Swapping residues in a nanobody against a LuxR-type protein

The target is a bacterial HTH luxR-type domain-containing protein.

Target sequence: MDKLKNLKLNESQLDHVNVIENHLKEIISPFLQNLTTKHFDLTPREIQIATLIKEGKTTKEITEYLNISATAVDFHRKNIRSKLGIKNEKTNLRSLLLSMST

Starting nanobody, numbered sequentially along the chain: QVQLVQSGGGLVQAGGSLRLSCAASVRGITIDLMGWYRQAPGKQRELVADILSDGVTSYADSGKGRFTISRDNAKNTVYLQMNRLKPEDTAVYYCHAFWSKSREGEAWGQGTQVTVSS

The two are predicted to dock like this:
């Protein structure tokens, strides 16, 4: 995948390469395997956001990275929590996601 | 599939107002998030405002206090009221919709030019 990113791609082509790279990471990573094989039914956008949360990105960083509002990020966080079965608002989402890395 | 049809826009003098409308061509599907982005020549597309189906809104700083987003869930239509327009608001405005129930998806409108002359 790194060789594909060395090409001088326009933004649309780069977006396609990034999507492919993200799908490959899902197949290989224990974290992504747990998200996809445990029947959580996370959407591609929810997986993207869950990955950024696990990496420690703040809401502001996520909004800048994905070019979406903080309201949209909060909407996705709630959906991710619901699909992961988190009912207690005290449960730290990042901590749970980190536990899937192993 | 969901298609977004935009209306409104055009040329207006600074200080003027415009109302943009965007209707989704789908029935019986709840669209979770609707909003507006804009892109000026040579710049990246930026969020202007969005609104969830429960009415929670976000506004970019550039239009805060001047722009108001609203939606009609029964018509799957989103509106952007833009008041006290400035030349800096000149851009192509794009409607955006996102839904996650059943099958996740998003759609973009065709774009409408807004030109604010001094």
């Amino acid at each position: 995948m790194d060789k594909l990113k060395n090409l001088k791609l326009n933004e649309s082509q780069l977006d396609h390469v990034n999507v492919i790279e993200n799908h490959l990471k899902e197949i290989i990573s224990p974290f992504l395997q747990n998200l996809t094989t445990k029947h959580f039914d996370l959407t591609p956008r929810e997986i993207q956001i869950a990955t950024l949360i696990k990496e420690g990105k703040t809401t502001k960083e996520i909004t800048e990275y994905l070019n979406i509002s903080a309201t949209a990020v909060d909407f996705h966080r709630k959906n991710i929590r619901s699909k992961l079965g988190i009912k207690n608002e005290k449960t730290n989402l990042r901590s749970l996601l980190l536990s899937m890395s192993t | 599939q969901v298609q977004l049809v935009q209306s409104g826009g055009g040329l207006v003098q600074a200080g003027g107002s415009l109302r943009l409308s965007c209707a989704a061509s789908v029935r019986g599907i709840t669209i979770d998030l609707m909003g507006w982005y804009r892109q000026a020549p040579g710049k990246q597309r930026e969020l202007v405002a969005d609104i969830l189906s429960d009415g929670v809104t976000s506004y970019a700083d550039s239009g805060k206090g001047r722009f108001t987003i609203s939606r009609d869930n029964a018509k799957n239509t989103v509106y952007l009221q833009m008041n006290r327009l400035k030349p800096e608001d000149t851009a192509v405005y794009y409607c955006h919709a996102f839904w996650s129930k059943s099958r996740e998806g998003e759609a973009w409108g065709q774009g409408t030019q807004v030109t604010v002359s001094s």

All structures and binding effects here are computed estimates, untested by experiment.

1. Problem: The binder's Asp50 hydrogen-bonds to target Ser69, and its Ser100 grazes target Phe75 and Asn79. What does D50Q/S100L do? Solution: Computed binding goes down sharply, and no reliable pose emerges. Disturbing the Ser69 bond may contribute, but either swap could be responsible.

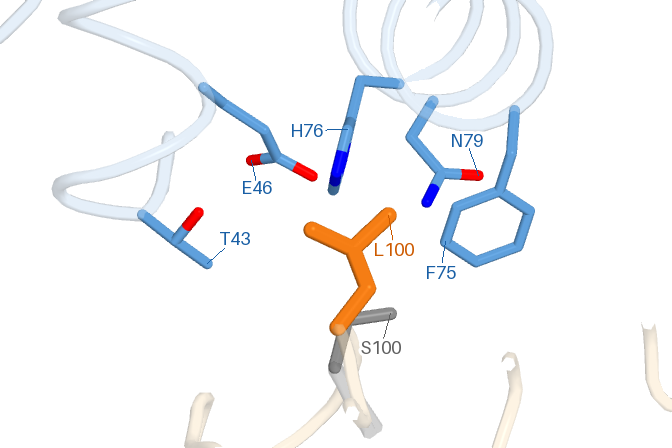
S100L, with the old side chain gray, the new one orange, and target residues including Phe75 and Asn79 blue. Only one of the repeated predictions is pictured each time, with dashes for its possible hydrogen bonds; only those that persist from model to model count as bonds in the text.

2. Problem: Binder Leu52, in CDR2, rests against target Thr71 and Phe75, while binder Ser100 makes only glancing contact. How does L52I/S100T fare? Solution: It underperforms in silico. Thr100 gains contact with Phe75, but Ile52 loses it, suggesting that leucine's shape reaches this ring better.

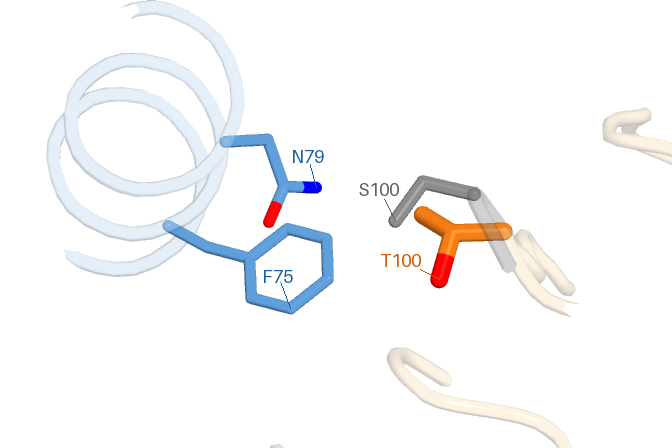
S100T beside target Phe75 and Asn79.

3. Problem: Binder Asp32, in CDR1, lies against target Phe75, and binder Val56 brushes target Thr71. What follows from D32L/V56T? Solution: The modelled interaction gets much weaker, with no dependable pose. Leucine might seem a natural partner for an aromatic ring, but position 32 may prefer an acid.

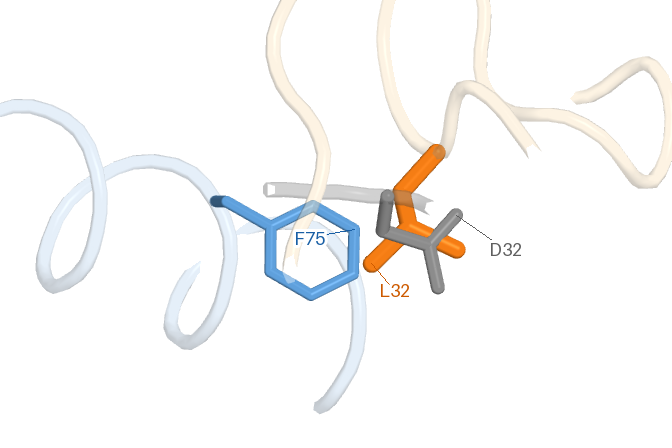
D32L beside target Phe75.

4. Problem: Target Thr71 hydrogen-bonds to binder Ser58 and scarcely meets binder Thr57. What happens with T57V/S58N? Solution: This is a far poorer predicted binder, and its placement is uncertain. The longer asparagine may not reproduce serine's hydrogen bond.

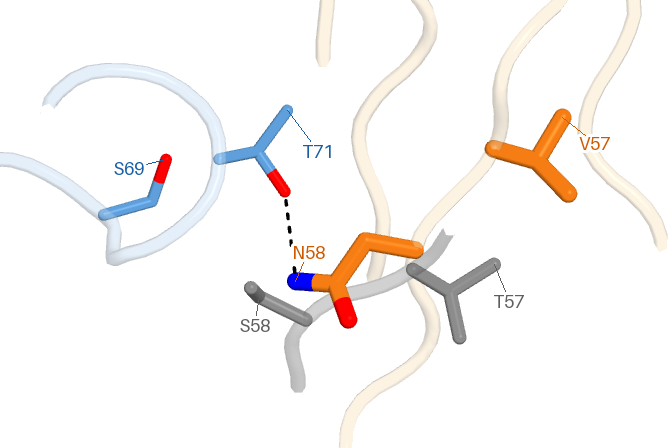
T57V/S58N near target Ser69 and Thr71.

5. Problem: Binder Thr30 has no lasting target contact, while Phe98 in CDR3 sits against target Phe75 and His76. How does T30I/F98Y compare? Solution: Computed binding goes up, and this replaces the start as the working design. Ile30 still lacks a steady partner, Tyr98 keeps His76, and the backbone of binder Thr57 gains a hydrogen bond to target Thr71. That bond may help, though neither swap can be credited alone.

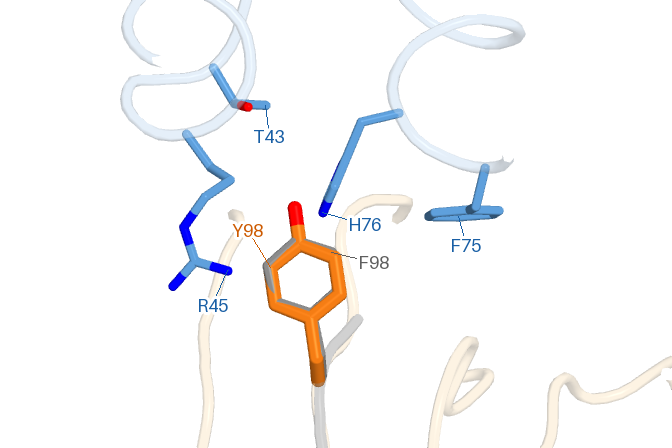
F98Y among target Thr43, Arg45, Phe75 and His76.

6. Problem: Binder Ser100 skims target Phe75 and Asn79, and binder Glu104 hydrogen-bonds to the target's Thr43 and Arg45 backbone. What does S100Y/E104D bring? Solution: The modelled interaction gets much weaker. Tyr100 meets target Asn79 and Lys83, and binder Tyr98 bonds to Thr43, but Asp104 loses steady contact. The shorter acid may fall out of reach, or tyrosine may crowd position 100.

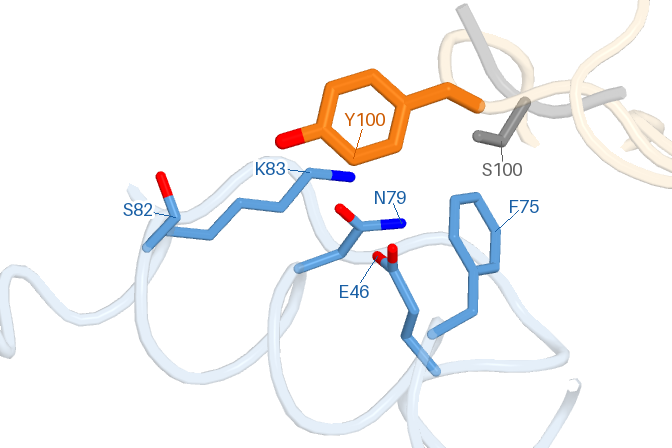
S100Y near target Phe75, Asn79 and Lys83.

7. Problem: Binder Asp32 touches target Phe75, and binder Glu104 holds target Thr43 and Arg45. What if D32L/E104K replaces both acids? Solution: Computed binding drops steeply, leaving no trustworthy pose. Lysine could repel target Arg45, and D32L also appeared in the poorly faring design 3.

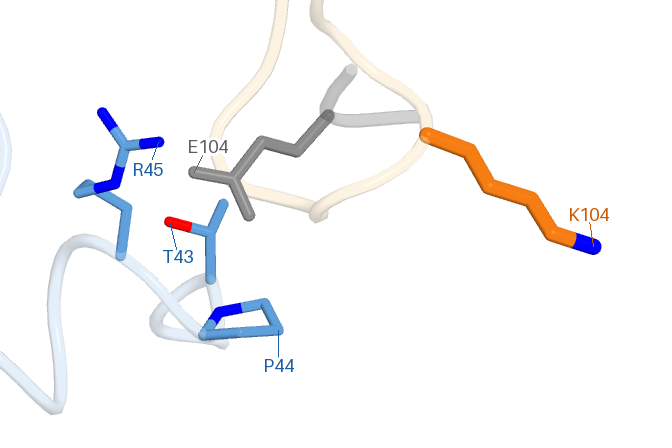
E104K beside target Thr43, Pro44 and Arg45.

8. Problem: Neither Trp99 nor Ser102 in CDR3 touches the target consistently. What comes of W99N/S102I? Solution: It outperforms in silico and becomes the working design. Both new residues merely graze target Thr43, but binder Tyr98 now hydrogen-bonds to it and lies against target Arg45. Binder Glu104 loses Thr43, and binder Thr57 loses its bond to target Thr71. The benefit may be indirect, through a rearranged CDR3.

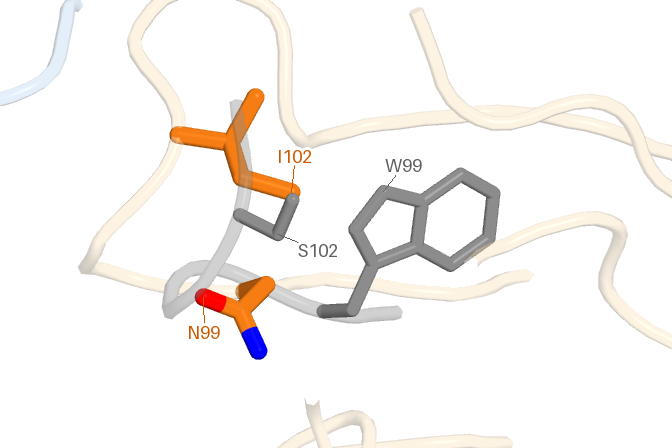
W99N/S102I, with no target residue near enough to draw.

9. Problem: Binder Val56 brushes target Thr71, and Glu106 in CDR3 forms a salt bridge with target Arg45. How does V56N/E106Q perform? Solution: It is a much poorer predicted binder. Asn56 still brushes Thr71, while neutral Gln106 hardly meets Arg45, so the lost charge pair is the likely cause.

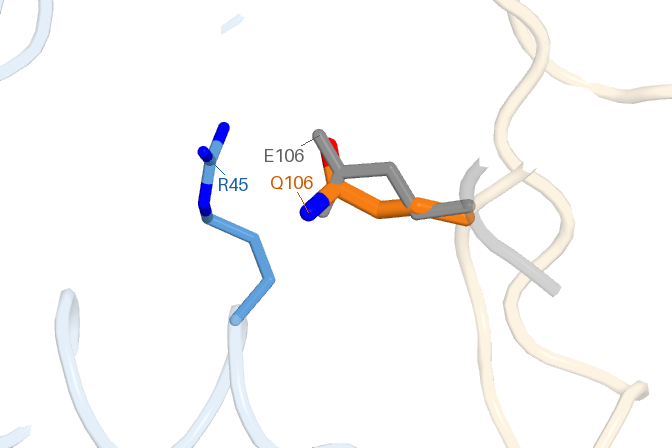
E106Q beside target Arg45.

10. Problem: Binder Asn99 grazes target Thr43, while binder Ser100 now contacts target Asn79 and makes a backbone hydrogen bond to target Lys83. What does N99D/S100K change? Solution: Computed binding goes down heavily, and the pose is unresolved. A lysine near Lys83 could be repelled, though the added acid may also unsettle the loop.

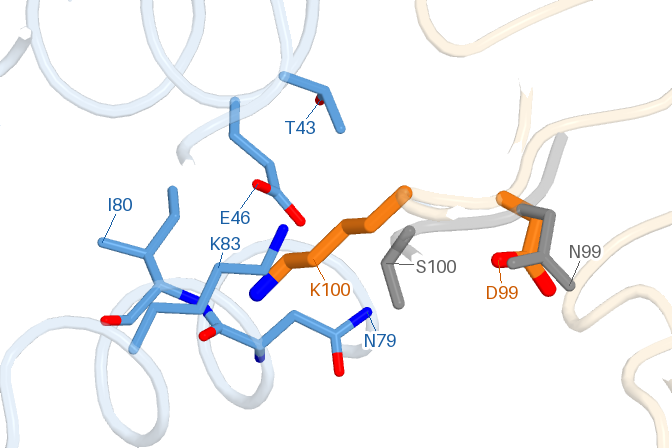
N99D/S100K near target Thr43, Asn79 and Lys83.

11. Problem: Binder Leu52 lies against target Thr71 and Phe75, and binder Arg103 just reaches target Pro44. What about L52M/R103L? Solution: The modelled interaction gets weaker. Met52 keeps both partners and Leu103 skims target Thr43 and Pro44, so the contacts do not explain the decline.

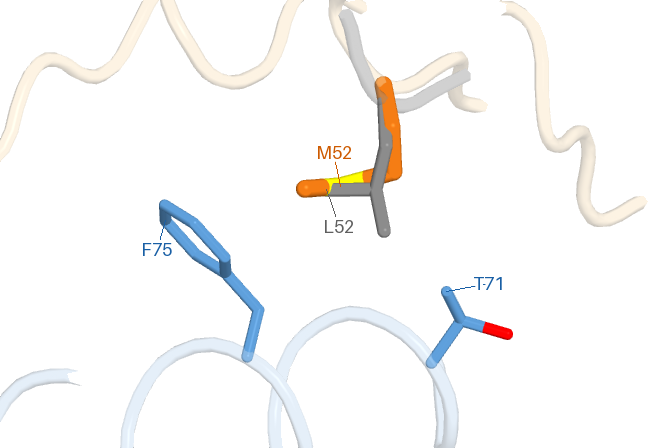
L52M beside target Thr71 and Phe75.

12. Problem: Binder Leu33 lightly touches target Ala72, and binder Asp50 bonds to target Ser69. Where does L33F/D50N lead? Solution: It underperforms badly in silico. Phe33 spreads across target Ala72, Phe75 and His76, and Asn50 bonds to target Ser69 and Thr71. However, binder Leu52 and Ser58 lose their hold on Thr71, so the new contacts may displace more useful ones.

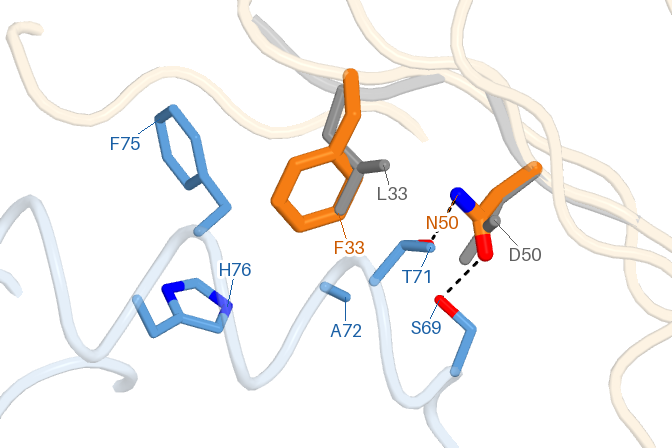
L33F/D50N among target Ser69, Thr71, Ala72, Phe75 and His76.

13. Problem: Binder Asp32 meets target Phe75, while binder Tyr98 hydrogen-bonds to target Thr43 and Glu46. What is the effect of D32S/Y98F? Solution: Computed binding falls a long way, with no credible pose. Phenylalanine lacks the hydroxyl that probably anchors this version of CDR3, although losing the acid at 32 may matter too.

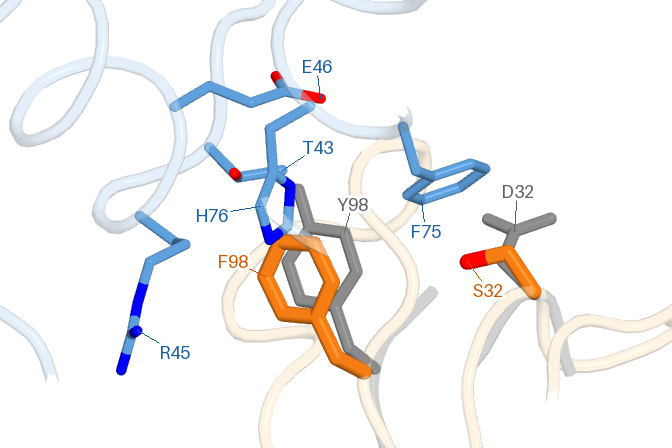
D32S/Y98F near target Thr43, Glu46 and Phe75.

14. Problem: Besides making those bonds, binder Tyr98 nestles against target Arg45, Phe75 and His76, while binder Ile102 grazes target Thr43. How does Y98L/I102S do? Solution: The modelled interaction gets far weaker. Leu98 contacts target Ala72, Phe75 and His76 without hydrogen bonds, and Ser102 has no steady partner. The binder shifts, and its framework residues Tyr37 and Arg45 lose their bonds to target Asn67, losses that probably outweigh new packing elsewhere.

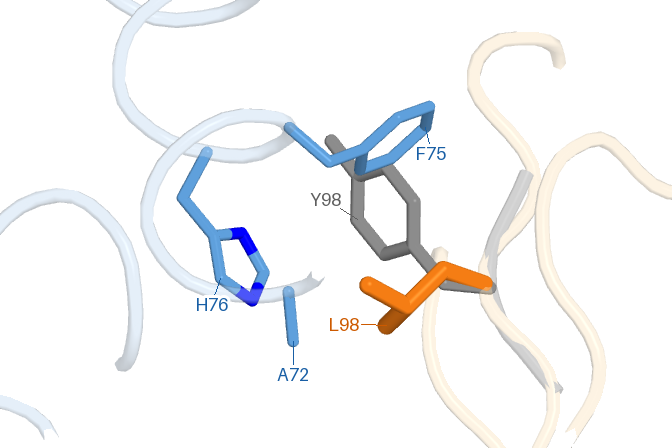
Y98L beside target Ala72, Phe75 and His76.

15. Problem: Binder Tyr98 bonds to target Thr43 and Glu46, and binder Ser100 meets target Asn79 and Lys83. What does Y98L/S100V yield? Solution: It is a far poorer predicted binder. Val100 keeps only Asn79, while Leu98's contacts, the shift and the lost bonds to target Asn67 repeat design 14. This points to the shared Y98L swap.

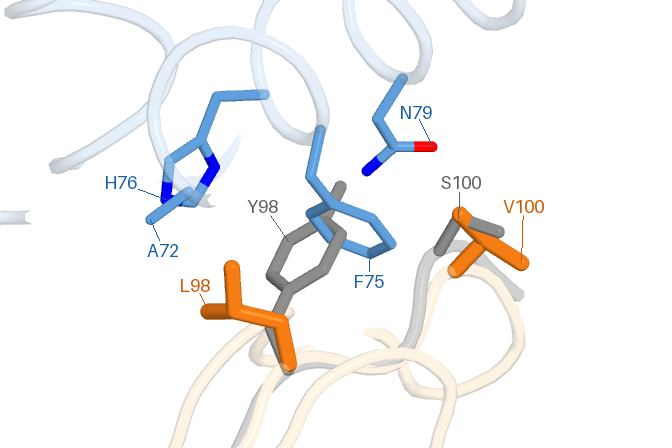
Y98L/S100V near target Ala72, Phe75, His76 and Asn79.

16. Problem: Binder Asp50 bonds to target Ser69, and the backbone of binder Ser100 to target Lys83. What if D50Y/S100W makes both aromatic? Solution: Computed binding goes down greatly. The binder adopts a different pose, with Tyr50 on target Ser95 and Trp100 at target Asn34, Ser99 and Met100. The rings may be too bulky for the original site.

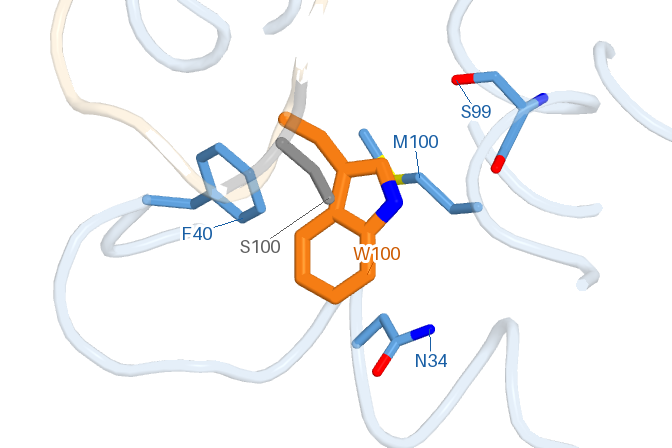
S100W among target Asn34, Phe40, Ser99 and Met100.

17. Problem: With binder Leu33 skimming target Ala72 and binder Asp50 bonded to target Ser69, how does L33M/D50H turn out? Solution: It underperforms in silico. Met33 lies against target Ala72 and Phe75, and His50 keeps the Ser69 bond while adding packing. These contacts offer no clear reason for the loss.

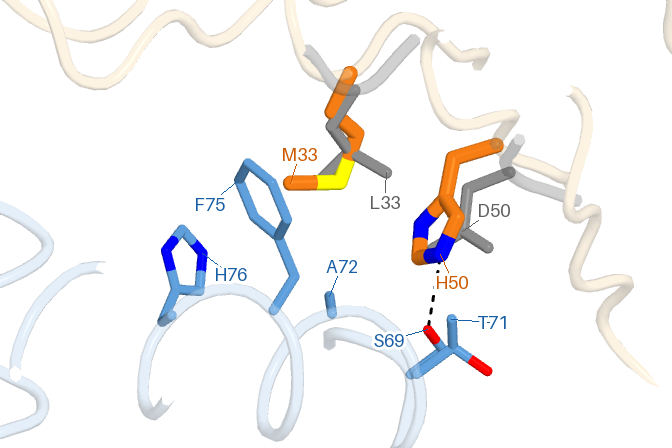
L33M/D50H near target Ser69, Ala72 and Phe75.

18. Problem: Binder Asp32 rests on target Phe75, and binder Glu106 pairs with target Arg45. What happens when D32E/E106D lengthens one acid and shortens the other? Solution: The modelled interaction gets stronger, making this the working design. Glu32 keeps Phe75, and Asp106 retains the salt bridge while also pressing against Arg45. The pair may refine the fit while preserving both charges.

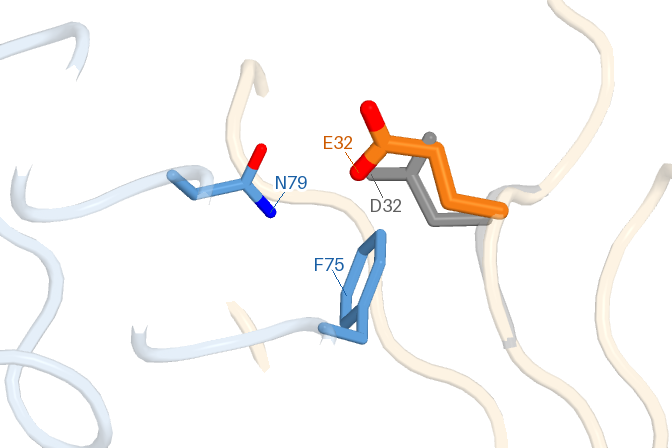
D32E beside target Phe75 and Asn79.

19. Problem: Binder Glu32 touches target Phe75, and binder Tyr98 spans target Thr43, Arg45, Glu46, Phe75 and His76. What results from E32V/Y98S? Solution: Computed binding goes down sharply, with no convincing pose. Serine is probably too short to replace tyrosine, and losing the acid at 32 may add to the cost.

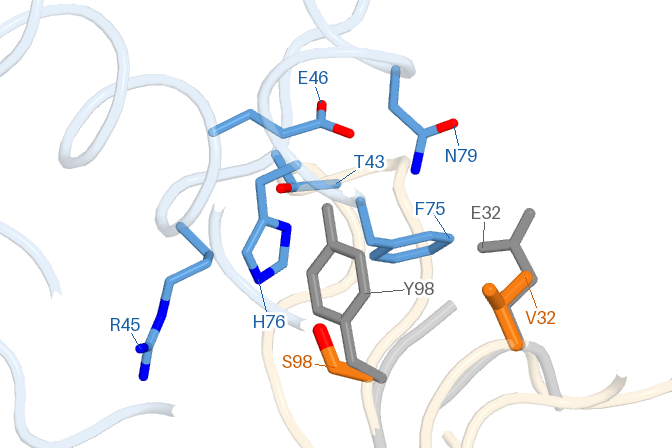
E32V/Y98S near target Thr43, Arg45, Glu46, Phe75 and His76.

The best overall is design 18, a far better predicted binder than the start, with a confidently modelled interface. It carries T30I/D32E/F98Y/W99N/S102I/E106D.

Final sequence: QVQLVQSGGGLVQAGGSLRLSCAASVRGIIIELMGWYRQAPGKQRELVADILSDGVTSYADSGKGRFTISRDNAKNTVYLQMNRLKPEDTAVYYCHAYNSKIREGDAWGQGTQVTVSS

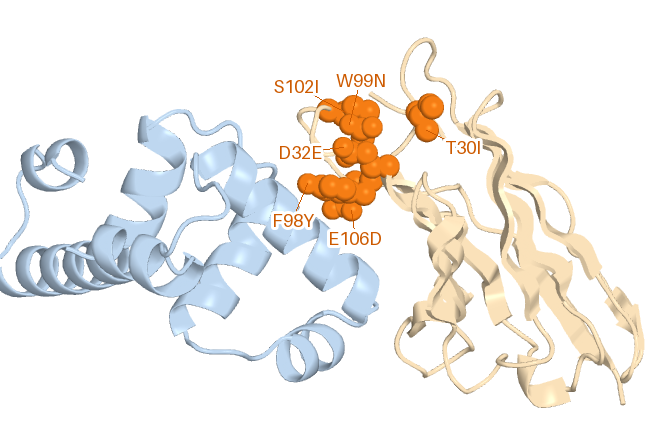
The final complex, with the target pale blue, the binder pale orange and side chains changed from the start as orange spheres.

Because the swaps came in pairs, preferences at single positions are inferences. In CDR3, the predictions favor tyrosine at 98, whose ring meets target Phe75 and His76 while its hydroxyl can bond to target Thr43 and Glu46. They also favor a small serine at 100 and an acid at 106 facing target Arg45. Around the target's Phe75 and Thr71, they favor a binder with an acid at 32, leucines at 33 and 52, and serine at 58. The target loop bearing Asn67 and Ser69 is held by binder Asp50 and the unchanged framework residues Tyr37, Arg45 and Leu47.

The predictions disfavor removing the binder's acids at 32, 50 or 106, shrinking Tyr98, and enlarging positions 33, 50 or 100, even where a larger side chain adds contacts.